Engineer: The target is QacE from Deinococcus indicus: METTFYEGPGVTVTQTRFVSGRETYAIAGITSVSVAREPTLWTGPALLIIAGLAAWASSSWMIGVPAVMVGVLWGLLQPRDWVVSIRTASGEVKALTDRSEKRVQAVVDAISRAIVARG

The starting antibody Fv, numbered sequentially along each chain, is: VH: EVQLVESGGGLVQPGGSLRLSCAASGFTGPLGPSHWVRQAPGKGLEWVASINFYDDGTYYADSVKGRFTISADTSKNTAYLQMNSLRAEDTAVYYCARRDPNSDTPYAFAYWGQGTLVTVSS VL: DIQMTQSPSSLSASVGDRVTITCRASQSTDYPVAWYQQKPGKAPKLLIYSASNLYSGVPSRFSGSRSGTDFTLTISSLQPEDFATYYCQQTYSEDTLRVTFGQGTKVEIK

Modelled complex:
Amino acid sequence: METTFYEGPGVTVTQTRFVSGRETYAIAGITSVSVAREPTLWTGPALLIIAGLAAWASSSWMIGVPAVMVGVLWGLLQPRDWVVSIRTASGEVKALTDRSEKRVQAVVDAISRAIVARG
Amino acid sequence: EVQLVESGGGLVQPGGSLRLSCAASGFTGPLGPSHWVRQAPGKGLEWVASINFYDDGTYYADSVKGRFTISADTSKNTAYLQMNSLRAEDTAVYYCARRDPNSDTPYAFAYWGQGTLVTVSS
Amino acid sequence: DIQMTQSPSSLSASVGDRVTITCRASQSTDYPVAWYQQKPGKAPKLLIYSASNLYSGVPSRFSGSRSGTDFTLTISSLQPEDFATYYCQQTYSEDTLRVTFGQGTKVEIK
């Protein structure tokens, strides 16, 4: 029987395979695995902050100050997902993105154990 | 041999609470997901909740979200279903279920407990 | 959500008959389908997984097939122990662990 190291919605890690969604990666083809966190997307918030500052500079503080505050809060309160990154012959791949750090850590740990079991 | 044993069912008034347990034995290796499925008298099967022992992920049907809490004790290989704010429509036999670890289908439930009856009645 | 519509809701048959039960998914999907048998007072028993794979210990008279969104359970020659209620089940492999059962088909003696 093949050893299972992780099992969850849309993800399975066994001694020979890492399945994520519709992708299957051979454990033999993975050279490293890591945990990363997606960076905050500041594009939208930055545009709003810039527009708010421009309105404030144009003596429209009743519009500008609220706009800056909304932009800052949008960027600071933005949820940030966790990512399983694997390195294969074709390069580095974001194999799984999830909100739960605990799930991402469990998957990374499972892939690491599968790599060690490979020999 | 794999066995699942539910317990904790009984009679409770509307608005009351019960805690169900599903003790698993005979499983070898890491714990996989545990599922709760209920069946109202004379009705079909309804999935209720699941917990993934690998990452403590929890999942709920919309009909019970906010009222039921699933949890697990991995040292005892036991899943728990805390049922709060019970309603008459929660009256059912509650089963726990798990997949066969030798199957490639993660959510085909090969192992079922005997069921525990929960009756919510004035 | 994917709904599983099972038909017929009941049927009457004699021992030896060929019985066909259909389960239709509300959307086209690659997600696995399983079939269960349940006798009164008992827990469900897994018959078929992944639409067509016979579970260990299940008699070969049971078979499953898929055509698009239609999933079929067939009993080639009904036996006395096959009078029970049958359920189909589908799950999402990429989303939350949401599982959907059909409403059931009761197979009765004629």

Analyst: All structures and binding outcomes here are computed, and none has been tested experimentally.

Engineer: What does heavy-chain N52D with light-chain D30E do?

Analyst: It is predicted to bind worse. In the baseline, N52 in CDR-H2 hydrogen-bonds to the backbone of target E7, while D30 in CDR-L1 only grazes target R22. The variant cannot be placed reliably. Aspartate lacks the amide donor and brings negative charge near E7, a plausible cause, though neither swap is tested alone.

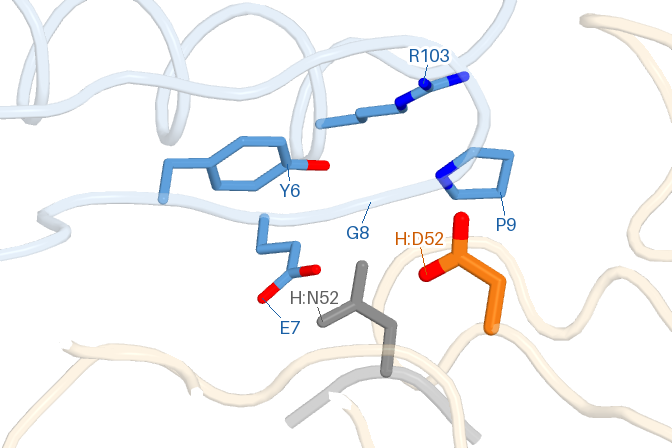
Heavy-chain N52D near target E7, with the old side chain gray, the new one orange and target residues blue. Here and below, any dashes link polar atoms that lie close in one sampled model; some don't hold up in repeat predictions, and the text doesn't count them.

Engineer: What about light-chain D95Y/L97I?

Analyst: Predicted binding is stronger, and this becomes the baseline. Both positions are in CDR-L3, by the target's P9 loop. Isoleucine rests against that nonpolar ring as leucine does, and position 95 only brushes it either way, so the contacts don't explain the gain.

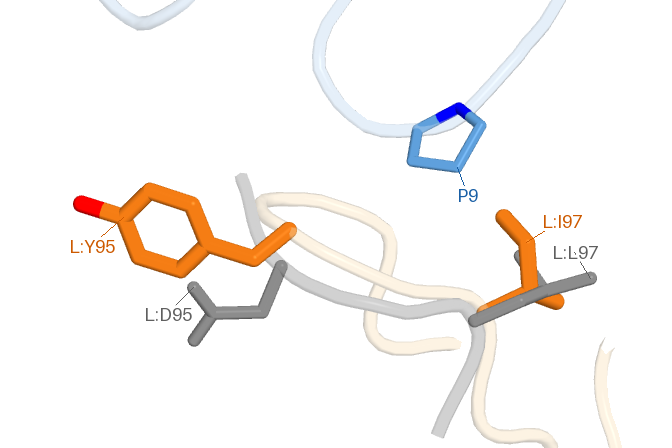
Light-chain D95Y/L97I beside target P9.

Engineer: And heavy-chain R99F/N102Y, in CDR-H3?

Analyst: The pair is predicted to be very damaging, and the binding mode becomes uncertain. R99 forms a salt bridge with target E7, which phenylalanine cannot do. That seems the likelier problem, since N102 only skims target M1.

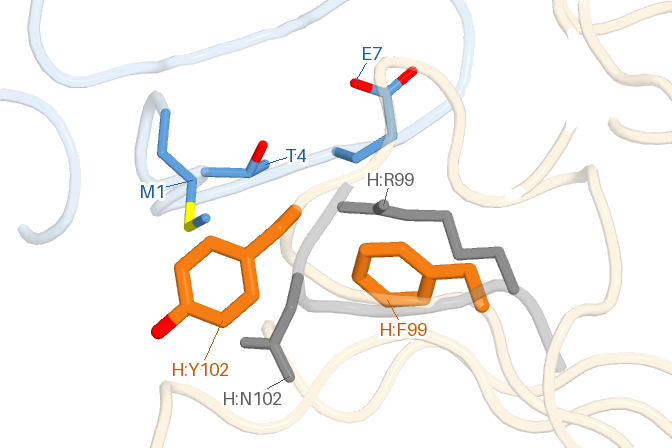
Heavy-chain R99F/N102Y with target M1, T4 and E7.

Engineer: How does heavy-chain Y107E with light-chain Y95I fare?

Analyst: It is predicted to be tolerated, with no gain, so the baseline stays. Y107 in CDR-H3 lies against target E7, whereas glutamate finds no lasting partner. I95 stays at the fringe of target P9. Neither tyrosine looks essential here.

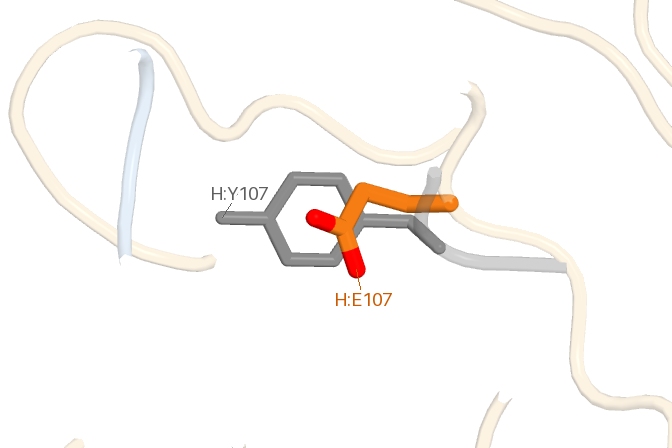
Heavy-chain Y107E, with the old binder laid onto the new pose and no target residue close enough to draw.

Engineer: What happens with heavy-chain D55E/Y59K?

Analyst: Predicted binding is much weaker, with no dependable placement. In CDR-H2, D55 hydrogen-bonds to target Y6 and sits against R103 on a target helix, while Y59 covers target P9. Glutamate keeps the charge but may reach too far, and lysine offers the proline no ring.

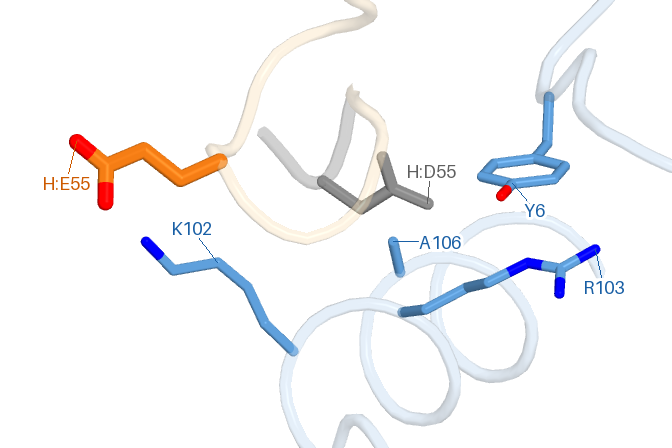
Heavy-chain D55E laid onto the earlier pose, near target Y6, K102 and R103.

Engineer: And heavy-chain D55Q with light-chain S93E?

Analyst: This variant is predicted to bind far worse, and its orientation is unresolved. Glutamine is longer than aspartate and has no charge to complement target R103. S93 in CDR-L3 bonds to target G10 backbone to backbone, which glutamate could in principle preserve, so I suspect position 55 more.

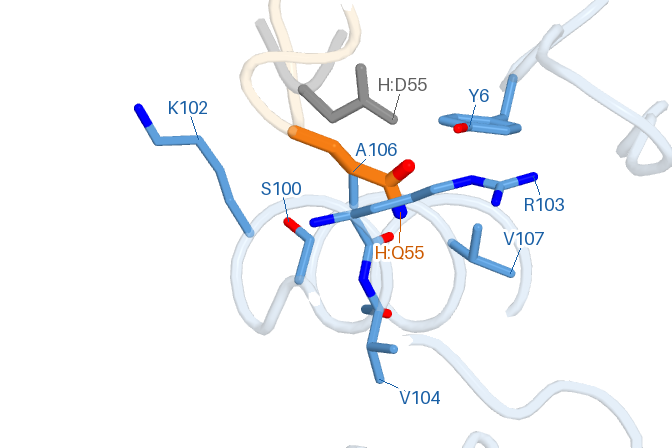
Heavy-chain D55Q laid onto the earlier pose, near target Y6, K102 and R103.

Engineer: What about heavy-chain Y54N/D55N?

Analyst: It is predicted to be severely damaging, leaving no trustworthy model of the complex. Y54 spreads its ring along target strand residues F5, Y6 and E7, a surface too broad for asparagine. N55 keeps aspartate's shape but loses its charge. Either loss could matter.

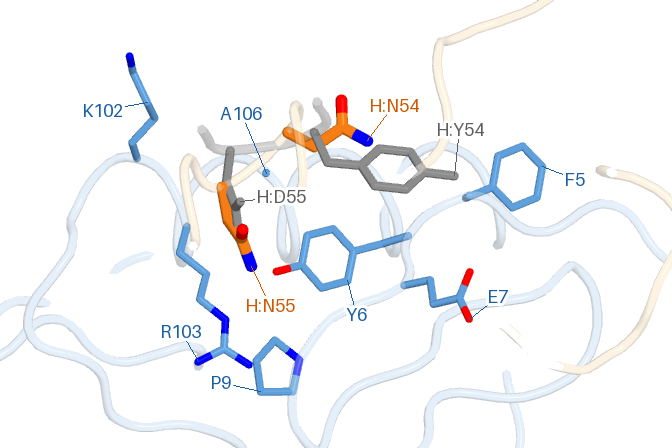
Heavy-chain Y54N/D55N laid onto the earlier pose, near target F5, Y6, E7 and R103.

Engineer: And heavy-chain P33Y/D55N?

Analyst: Predicted binding is far weaker, again without a settled position. P33 in CDR-H1 only lightly meets target E7, and tyrosine might crowd it. The recurring D55N hints that charge matters beside the target's basic helix.

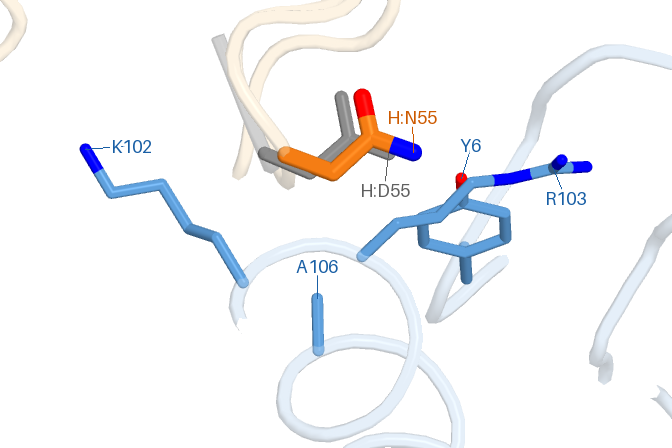
Heavy-chain D55N laid onto the earlier pose, near target Y6, K102 and R103.

Engineer: How about heavy-chain Y54I/D55F?

Analyst: It is predicted to bind much worse, and the docking is unreliable. Isoleucine replaces the flat ring along the target strand, and phenylalanine can neither match aspartate's hydrogen bond to target Y6 nor complement R103. Hydrophobic bulk seems a poor substitute for that polar fit.

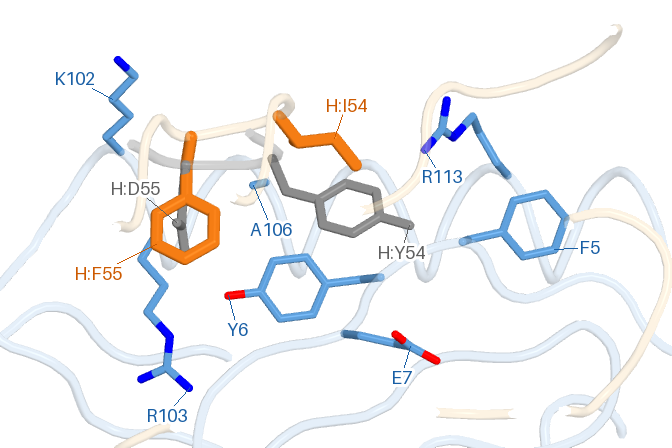
Heavy-chain Y54I/D55F with target F5, Y6, E7 and R103.

Engineer: What does light-chain S93A/E94D do?

Analyst: Predicted binding is about the same, and the baseline holds. Alanine keeps the backbone bond to target G10, so serine's hydroxyl looks dispensable. D94 loses the bond that E94's backbone makes to G10, while new contacts, including heavy-chain R99 against target T4, may compensate.

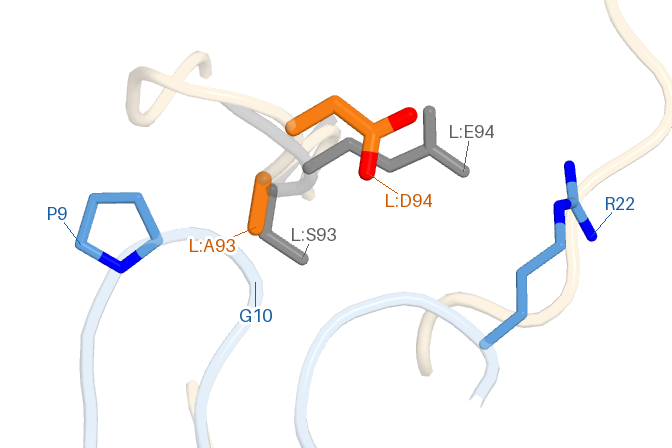
Light-chain S93A/E94D with target P9, G10 and R22.

Engineer: And heavy-chain G32L/P33R?

Analyst: This variant is predicted to bind much better and becomes the baseline. G32 has no steady contact, but leucine settles against target T4 and Y6. R33 turns a glancing touch on target E7 into a salt bridge and a hydrogen bond to its backbone. Heavy-chain N102 also gains a bond to target T3, although N52 loses its bond and Y54 pulls away from F5 and Y6. Fuller coverage of the strand by CDR-H1 probably helps, but the credit cannot be divided.

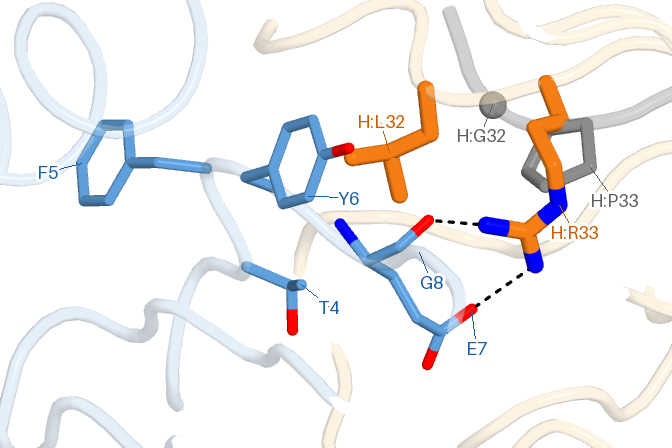
Heavy-chain G32L/P33R along target T4 through G8.

Engineer: What about heavy-chain R33L with light-chain S93M?

Analyst: Predicted binding is stronger, making this the new baseline. L33 gives up the salt bridge and hydrogen bond but still leans on target E7. Heavy-chain N52 regains its bond to the E7 backbone, and the heavy-chain Y107 backbone also bonds to E7. M93 keeps the backbone link to target G10. Position 33 evidently need not be charged, perhaps because heavy-chain R99 already pairs with E7.

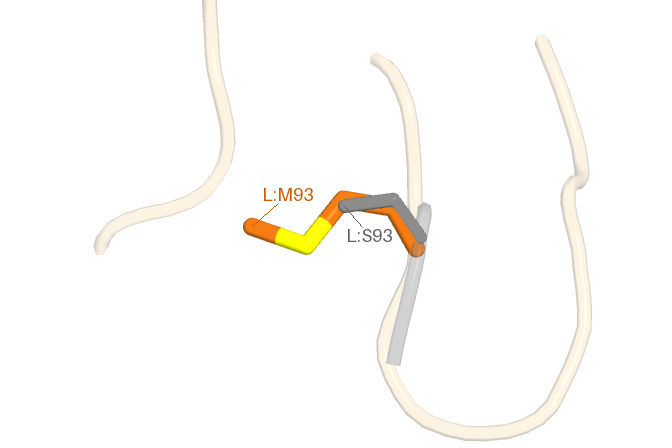
Light-chain S93M, with no target residue close enough to draw.

Engineer: How does heavy-chain D55Y/P106R fare?

Analyst: It is predicted to be highly damaging. Y55 touches target Y6, K102, R103 and A106 but loses the hydrogen bond to Y6. R106 in CDR-H3 bonds to target T12, where proline only grazes E7, yet heavy-chain D104 loses its salt bridge to target R17. The added contact probably cannot replace those polar pairings, and removing proline may also loosen the loop.

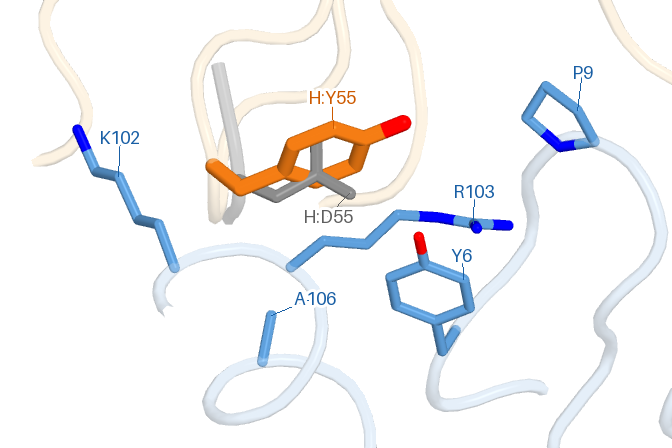
Heavy-chain D55Y with target Y6, K102, R103 and A106.

Engineer: And heavy-chain P30I/Y107R?

Analyst: The variant is predicted to bind worse. P30 in CDR-H1 lies across target T3, T4 and F5, while isoleucine misses T4. R107 keeps the backbone bond to target E7 but loses tyrosine's close fit there and its bond to G8. Heavy-chain L32 also leaves target F5, suggesting a looser hold on the strand. Since Y107E is tolerated in an earlier baseline, I hesitate to blame tyrosine's loss alone.

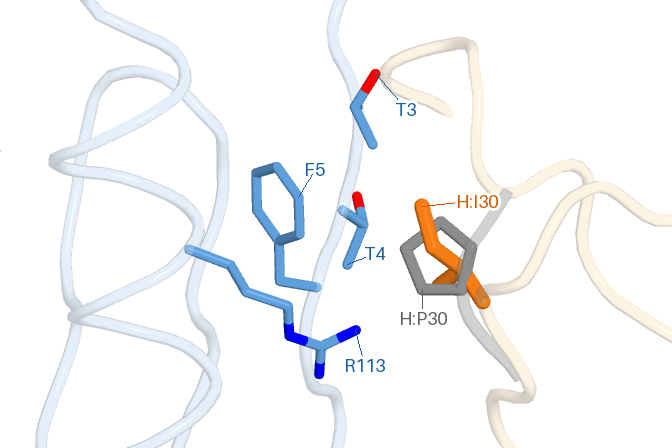
Heavy-chain P30I with target T3, T4 and F5.

Engineer: What about heavy-chain Y54L with light-chain Y95G?

Analyst: The pair is predicted to be tolerated, without replacing the baseline. Y54 is now only marginally near target F5, A106 and R113, and leucine finds target Y6. G95 remains peripheral to target P9. A few contacts lapse, including heavy-chain N102's bond to target T3, at no clear net cost.

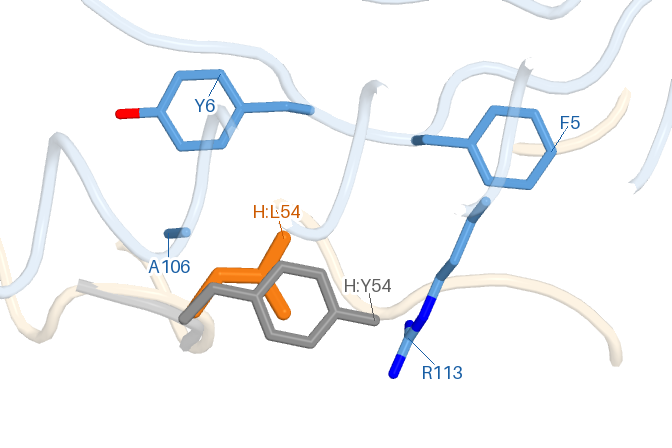
Heavy-chain Y54L with target F5, Y6, A106 and R113.

Engineer: And heavy-chain S103I with light-chain Y95D?

Analyst: Predicted binding is essentially unchanged, so the baseline stays. S103 in CDR-H3 skims target E2 and T4, and isoleucine skims M1 and E2. Restoring aspartate at 95 leaves the same faint contact with target P9. Both side chains appear to sit at the rim.

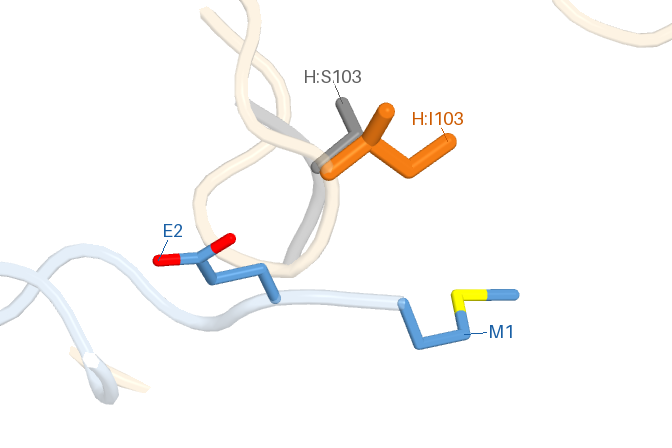
Heavy-chain S103I with target M1 and E2.

Engineer: Which design is best overall?

Analyst: The one carrying heavy-chain G32L/P33L and light-chain S93M/D95Y/L97I. It is predicted to bind far better than the start, with a confidently modelled interface: VH: EVQLVESGGGLVQPGGSLRLSCAASGFTGPLLLSHWVRQAPGKGLEWVASINFYDDGTYYADSVKGRFTISADTSKNTAYLQMNSLRAEDTAVYYCARRDPNSDTPYAFAYWGQGTLVTVSS VL: DIQMTQSPSSLSASVGDRVTITCRASQSTDYPVAWYQQKPGKAPKLLIYSASNLYSGVPSRFSGSRSGTDFTLTISSLQPEDFATYYCQQTYMEYTIRVTFGQGTKVEIK

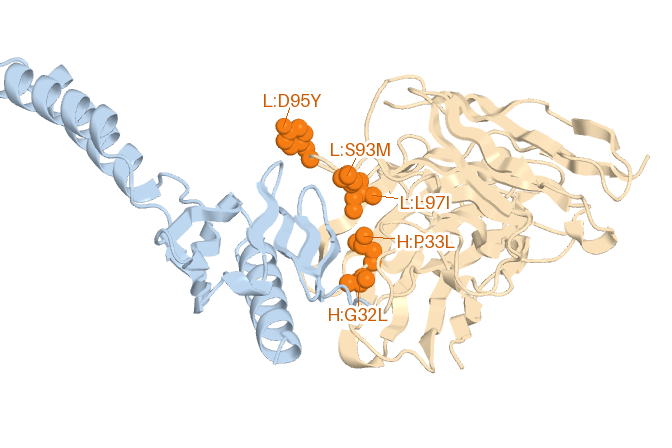
The final complex, with the target pale blue, the binder pale orange and side chains that differ from the start as orange spheres.

Engineer: What does this target want from a binder?

Analyst: The predictions favor close coverage of its N-terminal stretch, from E2 to G10. On the heavy chain, that means nonpolar P30, L32 and L33 along target T3 through E7, an amide at 52 for the E7 backbone, and positive R99 for the E7 side chain. CDR-H3 adds backbone bonds from P101, N102 and Y107. Acidic heavy-chain D55 and D56 suit the target's K102 and R103 helix, and D104 pairs with target R17.

Heavy-chain Y59 and light-chain I97 give target P9 nonpolar partners. Light-chain 93 and 94 reach G10 through their backbones and allow some side-chain variation, as do the peripheral light-chain 95 and heavy-chain 103.

Above all, the predictions favor keeping the short, acidic heavy-chain D55, since every variant replacing it fares far worse. They also discourage acid at heavy-chain 52, removing the charge at 99, and P30I/Y107R. These swaps all come in pairs, so advice on any single position remains an inference.